# Shaping a minibinder against an oyster PrdX deacylase domain

The target is PrdX deacylase domain-containing protein 1 from Crassostrea gigas.

Target sequence: NFYAVGLLRMLTALEITMETVRYREKSEREDDLPTTYCKNLFLKDRKGSFYLVIYKEDSILDLKLLKKQVKAYRNFTFASHAELKTIMKVNCVTPFSLVYLSTAKVQIVIAKSLLQETSINFHPLDGRFTTRISFDDLELFLKSLGRYRDVQFVDI

Starting minibinder, 73 residues: SEEEREFRSLAKFVLNRFILILDRYEKGKKEKERIKSSIRDLIKNLGDFTMKEIYEKAQKLAPQILKFIQKNN

Predicted starting complex, target first:
């Protein structure tokens, strides 16, 4: 949907601008509020199926357990940089890429431990920026794309 | 339609995020509240507008917020 992509681009640009200004004026207290950092992985199995995996940064990700839960074919590898740019249209993995039609076959995998989080940080494309949303915000985003019903929640 | 309902949900999500961005700033209170009022009016009346109209209204709001961020850092 052209208009949906446009709205998310507007939000993304504003959030990036806000974070850029904040980093220039950074106080010595970087982050006074409790927050959970997430990792976003873009993985491929041996059949060429792609997975976006969102989980807590402080978790130790067990790829063997993950592969069983999502029924991935054989083993995971990280998607190549070219695949990331072509499919997700980013240099750094982010859930916001799911707005692009090129991601339609990407399987969305979310760790169950994130369901109760009211403040989740993502490291966006530039390592100097963060985007902070609640899980409810992520849920609403995915629902707005008609993709929440396809999310696989995993114990990792 | 379902597509229109989903879009209006997304628009509400985005517009609420616009408000949250503005609320991170204590400076520029008068300008901030003027922009927020415009955003709240749009959220209230999302059902009265087509997807294109909602997009265009957001498109007019976003530069105002951008300018506010750059001015009131």
């Amino acid at each position: 949907n052209f208009y949906a992509v446009g709205l998310l681009r507007m939000l993304t640009a504003l959030e990036i601008t806000m974070e850029t200004v904040r980093y220039r004026e950074k106080s010595e207290r970087e982050d006074d509020l409790p927050t959970t950092y997430c990792k976003n992985l873009f993985l491929k199995d041996r059949k060429g199926s792609f997975y976006l995996v969102i989980y807590k940064e402080d978790s130790i990700l067990d790829l063997k357990l993950l592969k069983k839960q999502v029924k991935a074919y054989r083993n995971f590898t990280f998607a190549s940089h070219a695949e990331l740019k072509t499919i997700m249209k980013v240099n750094c993995v982010t859930p916001f890429s799911l707005v692009y039609l090129s991601t339609a076959k990407v399987q969305i995998v979310i760790a169950k431990s994130l369901l109760q989080e009211t403040s989740i940080n993502f490291h966006p494309l530039d390592g100097r920026f963060t985007t902070r949303i609640s899980f409810d915000d992520l849920e609403l985003f995915l629902k707005s794309l008609g993709r929440y019903r396809d999310v696989q929640f995993v114990d990792i | 339609s379902e597509e229109e309902r989903e879009f209006r949900s997304l628009a509400k999500f985005v517009l609420n995020r616009f408000i949250l961005i503005l609320d991170r700033y204590e400076k520029g209170k008068k300008e901030k509240e003027r922009i927020k009022s415009s955003i709240r009016d749009l959220i209230k009346n999302l059902g009265d507008f087509t997807m294109k109209e909602i997009y265009e209204k957001a498109q007019k709001l976003a530069p105002q917020i951008l300018k506010f961020i750059q001015k009131n850092n």

The site centres on the target's first helix, where Tyr3, Leu7, Met10, Leu11, Leu14 and Met18 form a hydrophobic strip, bordered by the charged Glu15, Arg22 and Glu25. A second target segment, roughly Arg128 to Ser144, lies alongside. The binder's helix 1 spans both, while its helix 3 follows the strip.

All structures and outcomes here are computed predictions, unverified by measurement. Each candidate adds substitutions to the parent, the best binder so far.

## Candidate 1

The Glu6Pro/Arg17Met/Tyr25Arg/Gln70Asp variant shows essentially unchanged predicted binding, so the parent stays. Binder Met17 still lies against target Leu11 and Ile133, but lacks arginine's salt bridges to Glu15 and Asp137 and its hydrogen bond to the Arg132 backbone. New salt bridges may compensate: binder Arg25 pairs with target Glu25, and binder Arg24 with target Glu15.

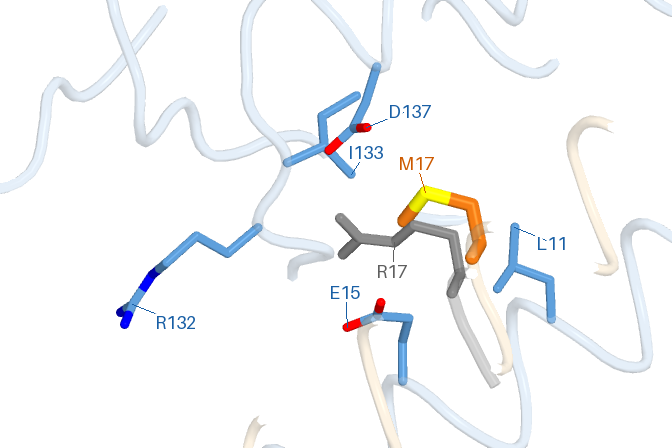
Arg17Met, with the old side chain gray, the new one orange, and target residues including Leu11, Glu15 and Asp137 blue. Throughout, dashed lines are the polar contacts of just the one model drawn; a bond that most other predictions lack is treated as absent in the text.

## Candidate 2

In the Glu6Arg/Phe13Ile/Arg24Gln variant, the binder's predicted hold is weaker, and no reliable complex emerges. The parent's Phe13 rests on target Asp137, Leu140 and Phe141. The smaller, branched isoleucine may fill that space poorly, although its effect is not isolated.

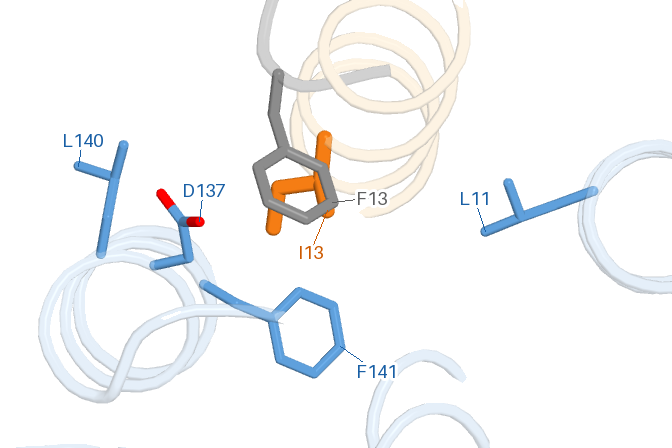
Phe13Ile beside target Leu11, Asp137, Leu140 and Phe141.

## Candidate 3

Phe7Val/Arg17Tyr/Tyr55Leu/Ile65Met is predicted to make a looser binder, whose placement is uncertain. In the parent, Phe7 and Tyr55 both meet target Tyr3. Both rings disappear, as does the charge that pairs with target Glu15 and Asp137, so several losses could contribute.

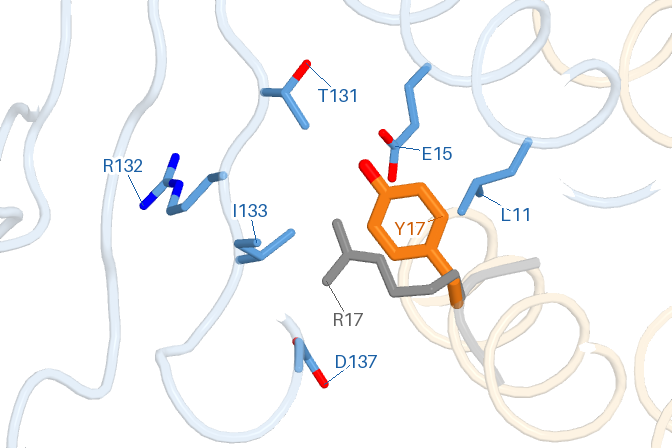
Arg17Tyr laid onto the parent's pose, near target Glu15, Arg132 and Asp137.

## Candidate 4

Against the parent, Glu6Asp/Leu10Tyr/Ala58Glu/Leu66Ile ranks lower for predicted binding and has no dependable pose. Binder Leu10 sat among target Ala4, Leu8 and Ser144, where tyrosine may be too bulky. Binder Glu58 would also bring a charge against the nonpolar target Met10.

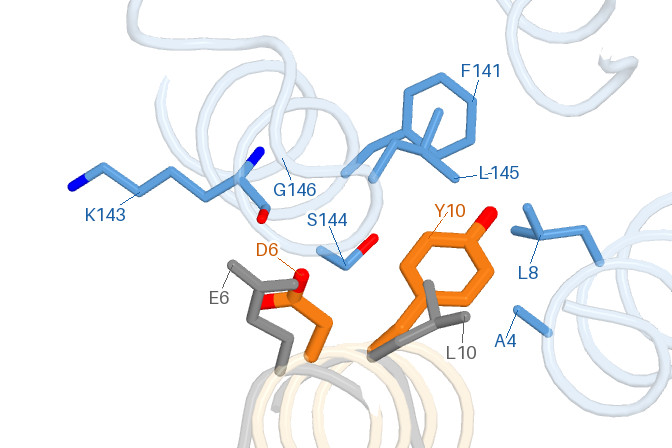
Leu10Tyr and Glu6Asp laid onto the parent's pose, near target Ala4, Leu8 and Ser144.

## Candidate 5

For Glu3Gln/Tyr25Trp/Tyr55Arg/Ala58Arg, the computed verdict is an impaired binder, with its contacts unresolved. The parent's Tyr55 covers target Tyr3, Gly6 and Met10, and its Ala58 also meets Met10. Two arginines plausibly suit this uncharged patch poorly, since burying a charge without a partner is costly.

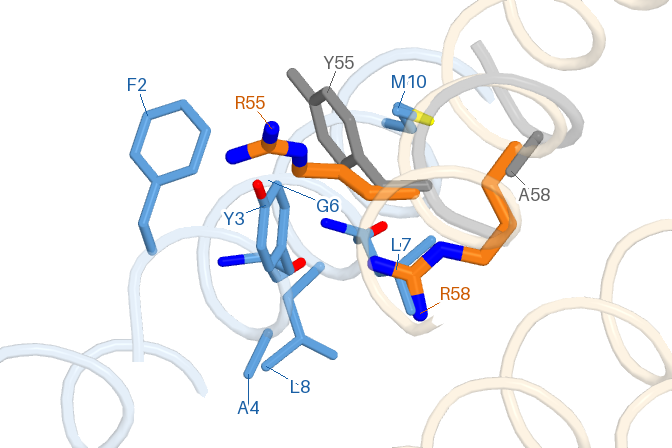
Tyr55Arg and Ala58Arg laid onto the parent's pose, near target Tyr3, Gly6 and Met10.

## Candidate 6

The Phe13Asn/Ile21Thr variant shows poorer predicted binding and cannot be placed with confidence. Both substitutions put small polar groups where hydrophobic ones met the target, Phe13 at target Leu140 and Phe141, and Ile21 at target Met18. The lost nonpolar surface is a likely cause.

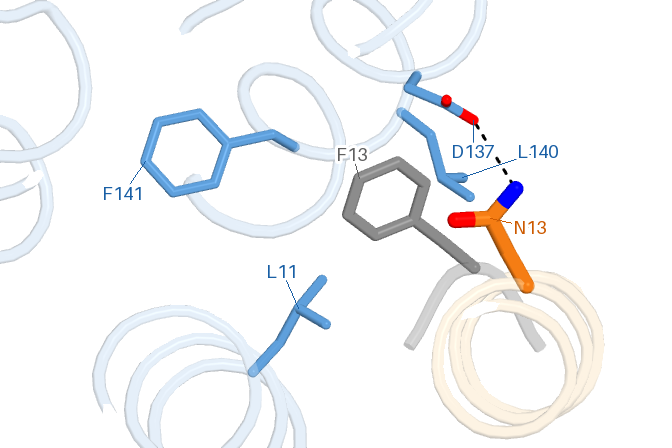
Phe13Asn beside target Asp137, Leu140 and Phe141.

## Candidate 7

With Glu3Ala/Glu6Ala/Ile65Val/Ile69Met, the modelled hold is about the same, and the parent is retained. Binder Ala3 gives up a hydrogen bond to target Asn1. On helix 3, Val65 still meets target Leu14, while Met69 keeps target Thr17 and Met18 and adds Leu14. This stretch seems to tolerate modest hydrophobic exchanges.

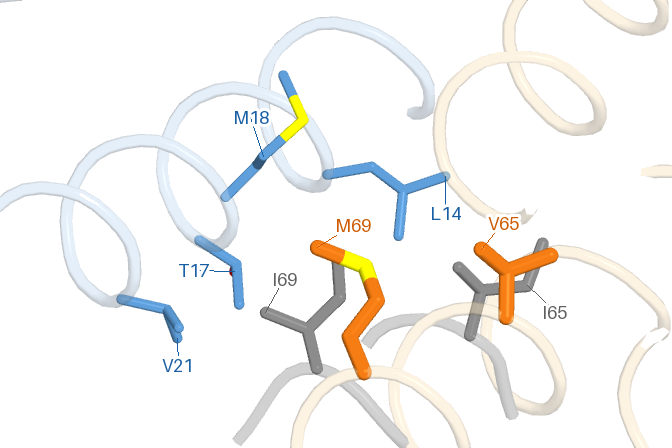
Ile69Met and Ile65Val beside target Leu14, Thr17 and Met18.

## Candidate 8

Phe13Tyr/Phe18Met/Arg24Glu/Met51Trp is expected to loosen binding, and yields no trustworthy pose. It removes binder Arg24's positive charge near target Arg22 and Arg132, but also adds a hydroxyl to Phe13, removes the ring covering target Leu11 and Leu14, and adds bulk beside target Tyr3. Disturbed packing may outweigh any electrostatic relief.

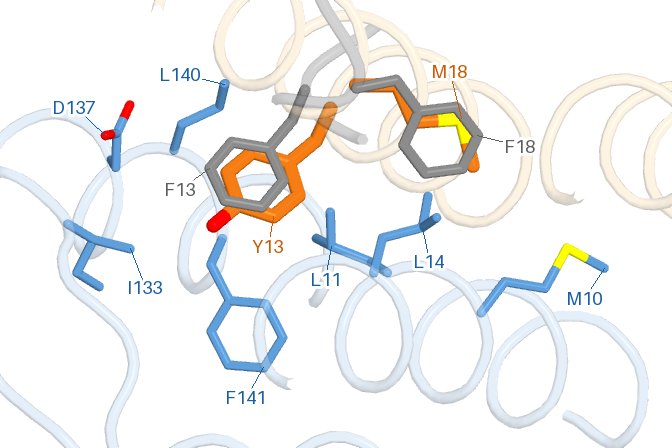
Phe13Tyr and Phe18Met beside target Leu11, Leu14 and Phe141.

## Candidate 9

Compared with the parent, Glu3Asn/Phe13Ile/Tyr55Leu ranks lower for predicted binding, with no clear bound arrangement. Aliphatic side chains replace the rings facing target Phe141 and Tyr3. Phe13Ile recurs from candidate 2 and Tyr55Leu from candidate 3, but neither has appeared alone.

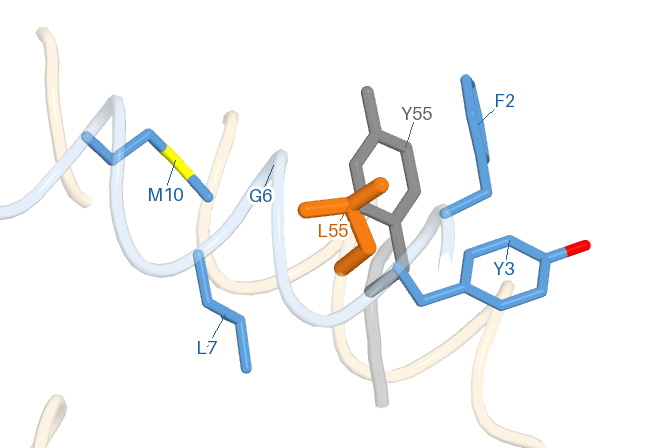
Tyr55Leu beside target Tyr3, Gly6 and Met10.

## Candidate 10

For Phe13Tyr/Tyr55Phe/Ala58Met/Gln59Glu, the prediction is an impaired binder whose pose is in doubt. Binder positions 55, 58 and 59 all bordered target Met10, which may not accommodate extra bulk and charge. The hydroxyl on binder Tyr13 is another possible cause.

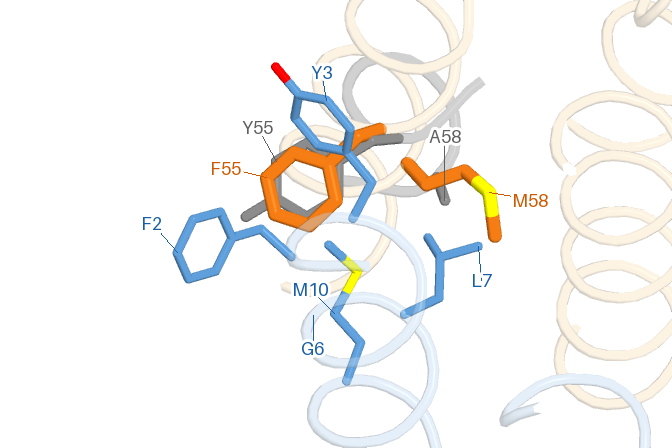
Tyr55Phe and Ala58Met beside target Tyr3, Leu7 and Met10.

## Candidate 11

The Glu6Met/Ala11Ser/Tyr25Phe variant shows better predicted binding and becomes the parent. Binder Glu6 only grazed the target, whereas Met6 rests on target Leu145. In the binder's loop, Tyr25 merely brushed target Met18, but Phe25 settles against Met18, Val21 and Arg22. Binder position 11 stays in marginal contact with target Leu7. Added hydrophobic packing at both ends of helix 1 probably explains the gain.

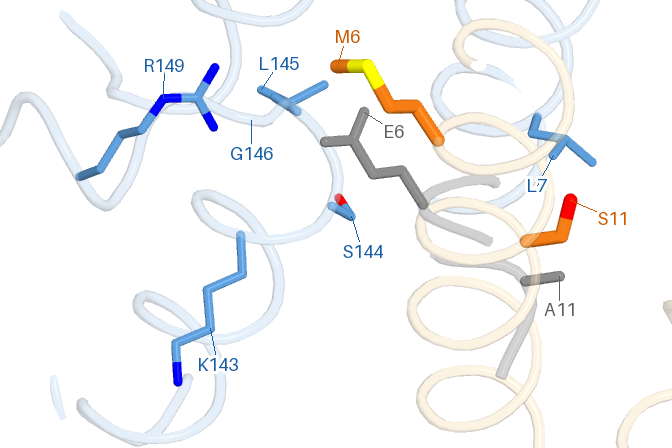
Glu6Met and Ala11Ser near target Leu7, Ser144 and Leu145.

## Candidate 12

In the Phe13Leu/Arg24Gln/Ile69Val variant, the predicted hold is far weaker, and the new contacts cannot be established. All three side chains shrink. In the parent, Phe13 reaches target Leu140 and Phe141, Arg24 lies along target Met18 and Arg22, and Ile69 covers target Thr17, Met18 and Val21, so gaps may open in several places.

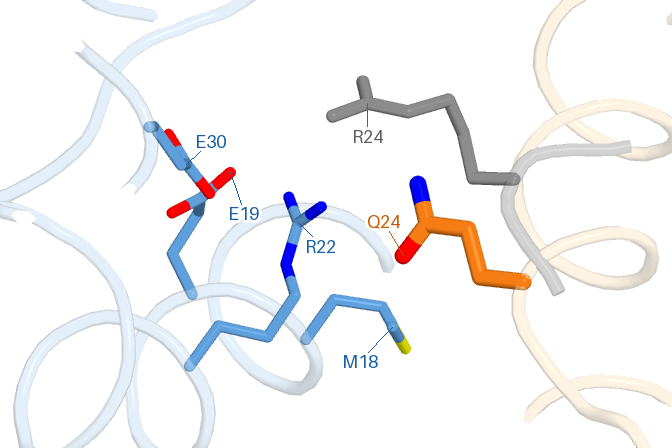
Arg24Gln beside target Met18 and Arg22.

## Candidate 13

Glu4Asp/Arg24Tyr/Tyr55Phe/Asn73Gln is predicted to make a far tighter binder, and all four substitutions carry forward. Binder Arg24 held a positive charge close to target Arg22. The neutral Tyr24 lies against target Met18, Arg22 and Glu25, and hydrogen bonds to Glu25 and Ser27.

Binder Gln73 adds a hydrogen bond to the target's own Arg24, Phe55 retains target Tyr3, Gly6 and Met10, and position 4 still makes no lasting contact. Exchanging repulsion for packing and hydrogen bonds is an attractive explanation, though the credit belongs to the whole set.

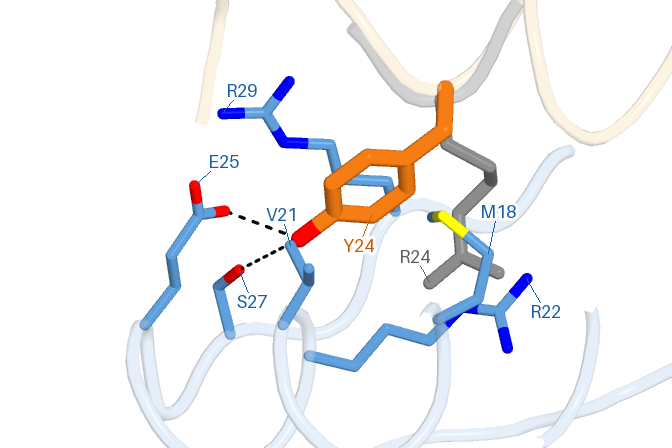
Arg24Tyr, with the old binder laid onto the new pose, near target Arg22, Glu25 and Ser27.

## Candidate 14

Against the new parent, Val14Met/Lys52Met/Phe55Leu ranks far lower for predicted binding and lacks a credible pose. Binder Val14 sat on target Leu7 and Leu11, where a longer methionine may crowd the interface. The other two substitutions alter the packing around target Tyr3, leaving the cause ambiguous.

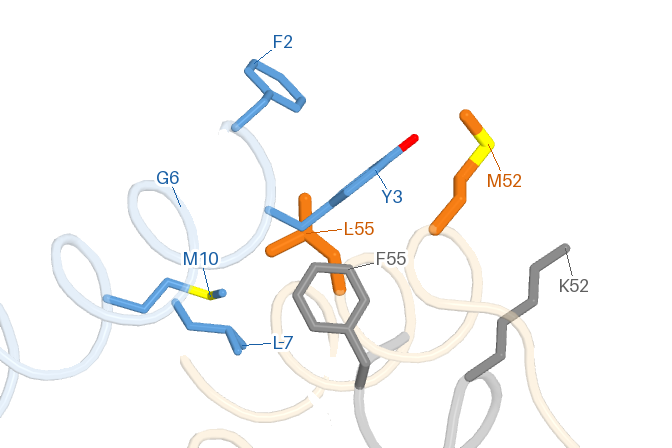
Phe55Leu and Lys52Met beside target Tyr3, Gly6 and Met10.

## Candidate 15

For Arg17Lys/Ala58Leu, the computed verdict is a greatly impaired binder. Yet binder Lys17 keeps the salt bridge to target Glu15 and the hydrogen bond to the Arg132 backbone, and binder Leu58 reaches target Leu7 as well as Met10. Binder Ser9 and Leu10 trade target Leu140 for other neighbours, but the contacts do not explain so large a drop.

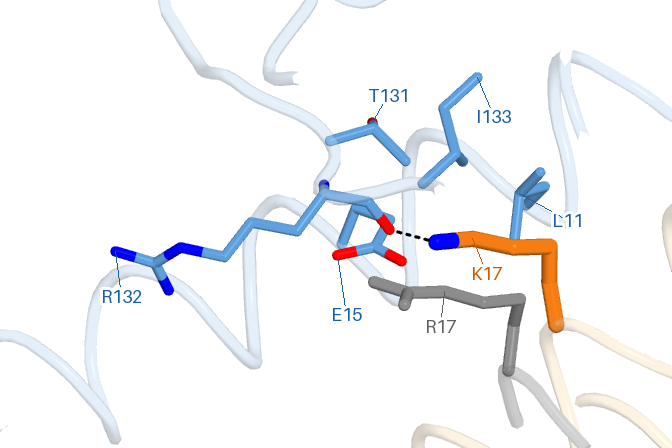
Arg17Lys beside target Leu11, Glu15 and Arg132.

## Candidate 16

The Tyr24Arg/Phe25Tyr/Pro63Asp/Ile65Val variant shows much poorer predicted binding. Restoring binder Arg24 removes the hydrogen bonds to target Glu25 and Ser27 and returns a like charge beside Arg22. Binder Tyr25 loses target Val21. Since binder Val65 keeps target Leu14 and position 63 makes no stable contact, the two reversions are the likeliest cause.

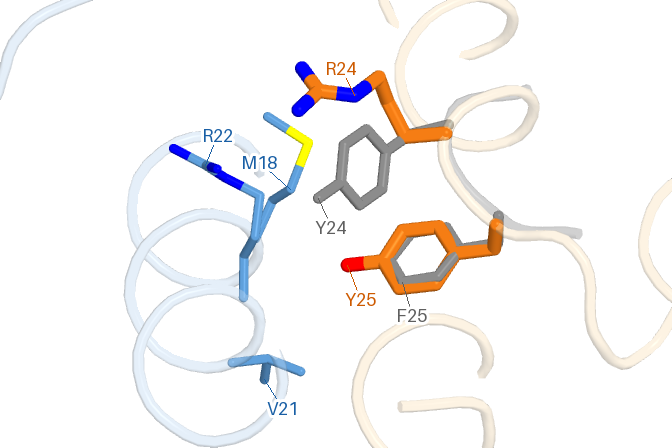
Tyr24Arg and Phe25Tyr, with the old binder laid onto the new pose, near target Met18, Val21 and Arg22.

## Candidate 17

With Ser9His/Phe55Leu, the predicted hold is stronger, and this variant becomes the parent. Binder His9 meets target Leu140 as serine did, perhaps covering more of it. Binder Leu55 keeps target Tyr3 and Gly6 and exchanges Met10 for Leu7. Elsewhere, binder Phe13 regains target Leu140, and Tyr24 switches a hydrogen bond from target Ser27 to Arg128.

Leu55 also appeared in candidates 3, 9 and 14, so their declines may owe more to the accompanying substitutions.

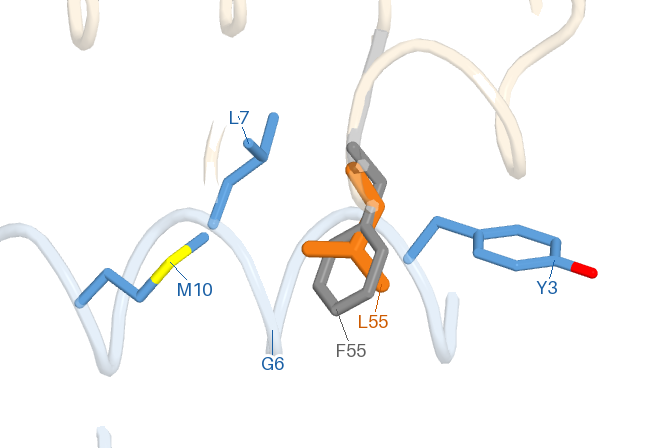
Phe55Leu beside target Tyr3, Gly6, Leu7 and Met10.

## Candidate 18

Met51Ser/Lys52Gly/Leu55Ala/Ile65Glu is expected to make a far looser binder, with no well-defined complex. The binder side chains at 51, 52 and 55, all against target Tyr3, are cut back, and Glu65 would put a charge against target Leu14. Glycine may also destabilize helix 3.

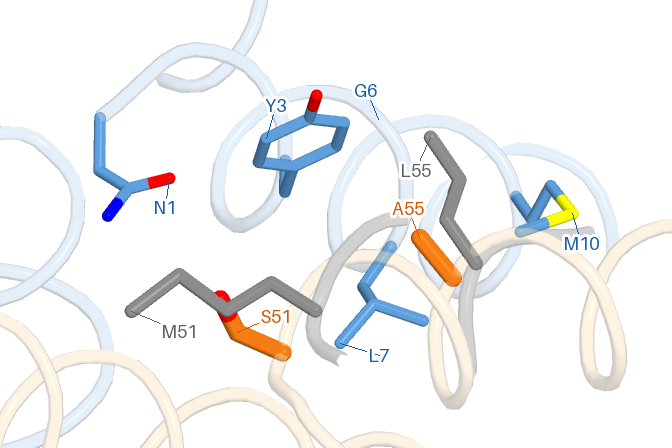
Leu55Ala and Met51Ser laid onto the parent's pose, near target Tyr3, Gly6 and Leu7.

## The resulting design

Candidate 17 is the best overall, with a confidently modelled interface and far better predicted binding than the start. It carries Glu4Asp/Glu6Met/Ser9His/Ala11Ser/Arg24Tyr/Tyr25Phe/Tyr55Leu/Asn73Gln.

Final sequence: SEEDRMFRHLSKFVLNRFILILDYFEKGKKEKERIKSSIRDLIKNLGDFTMKEILEKAQKLAPQILKFIQKNQ

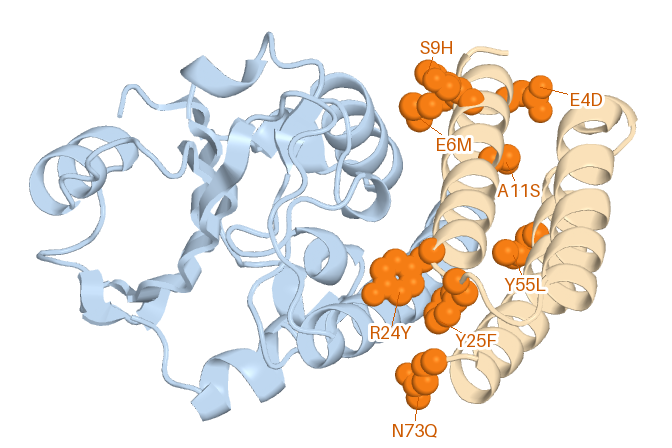
The final complex, with the target pale blue, the binder pale orange, and side chains that differ from the start as orange spheres.

## What this target wants

The predictions favor continuous hydrophobic cover of the target's first helix. Binder Phe7, Leu10, Val14, Phe18 and Ile21 supply it from helix 1, and Met51, Leu55, Ala58, Ile65 and Ile69 from helix 3. Binder Phe13 bridges target Leu11 and Leu140, while Arg17 pairs with target Glu15 and hydrogen bonds to the neighbouring segment's backbone.

At the edges, they favor binder Tyr24, a neutral ring that can lie against target Arg22 and hydrogen bond to Glu25, along with nonpolar Phe25 and Met6. Binder position 55 can take phenylalanine or leucine, the latter favored together with His9.

They argue against charges on the hydrophobic strip, arginine beside target Arg22, and stripping away the side chains around target Tyr3. Every candidate that replaces binder Phe13 or enlarges Ala58 ranks lower, so both are best kept, although neither is tested alone.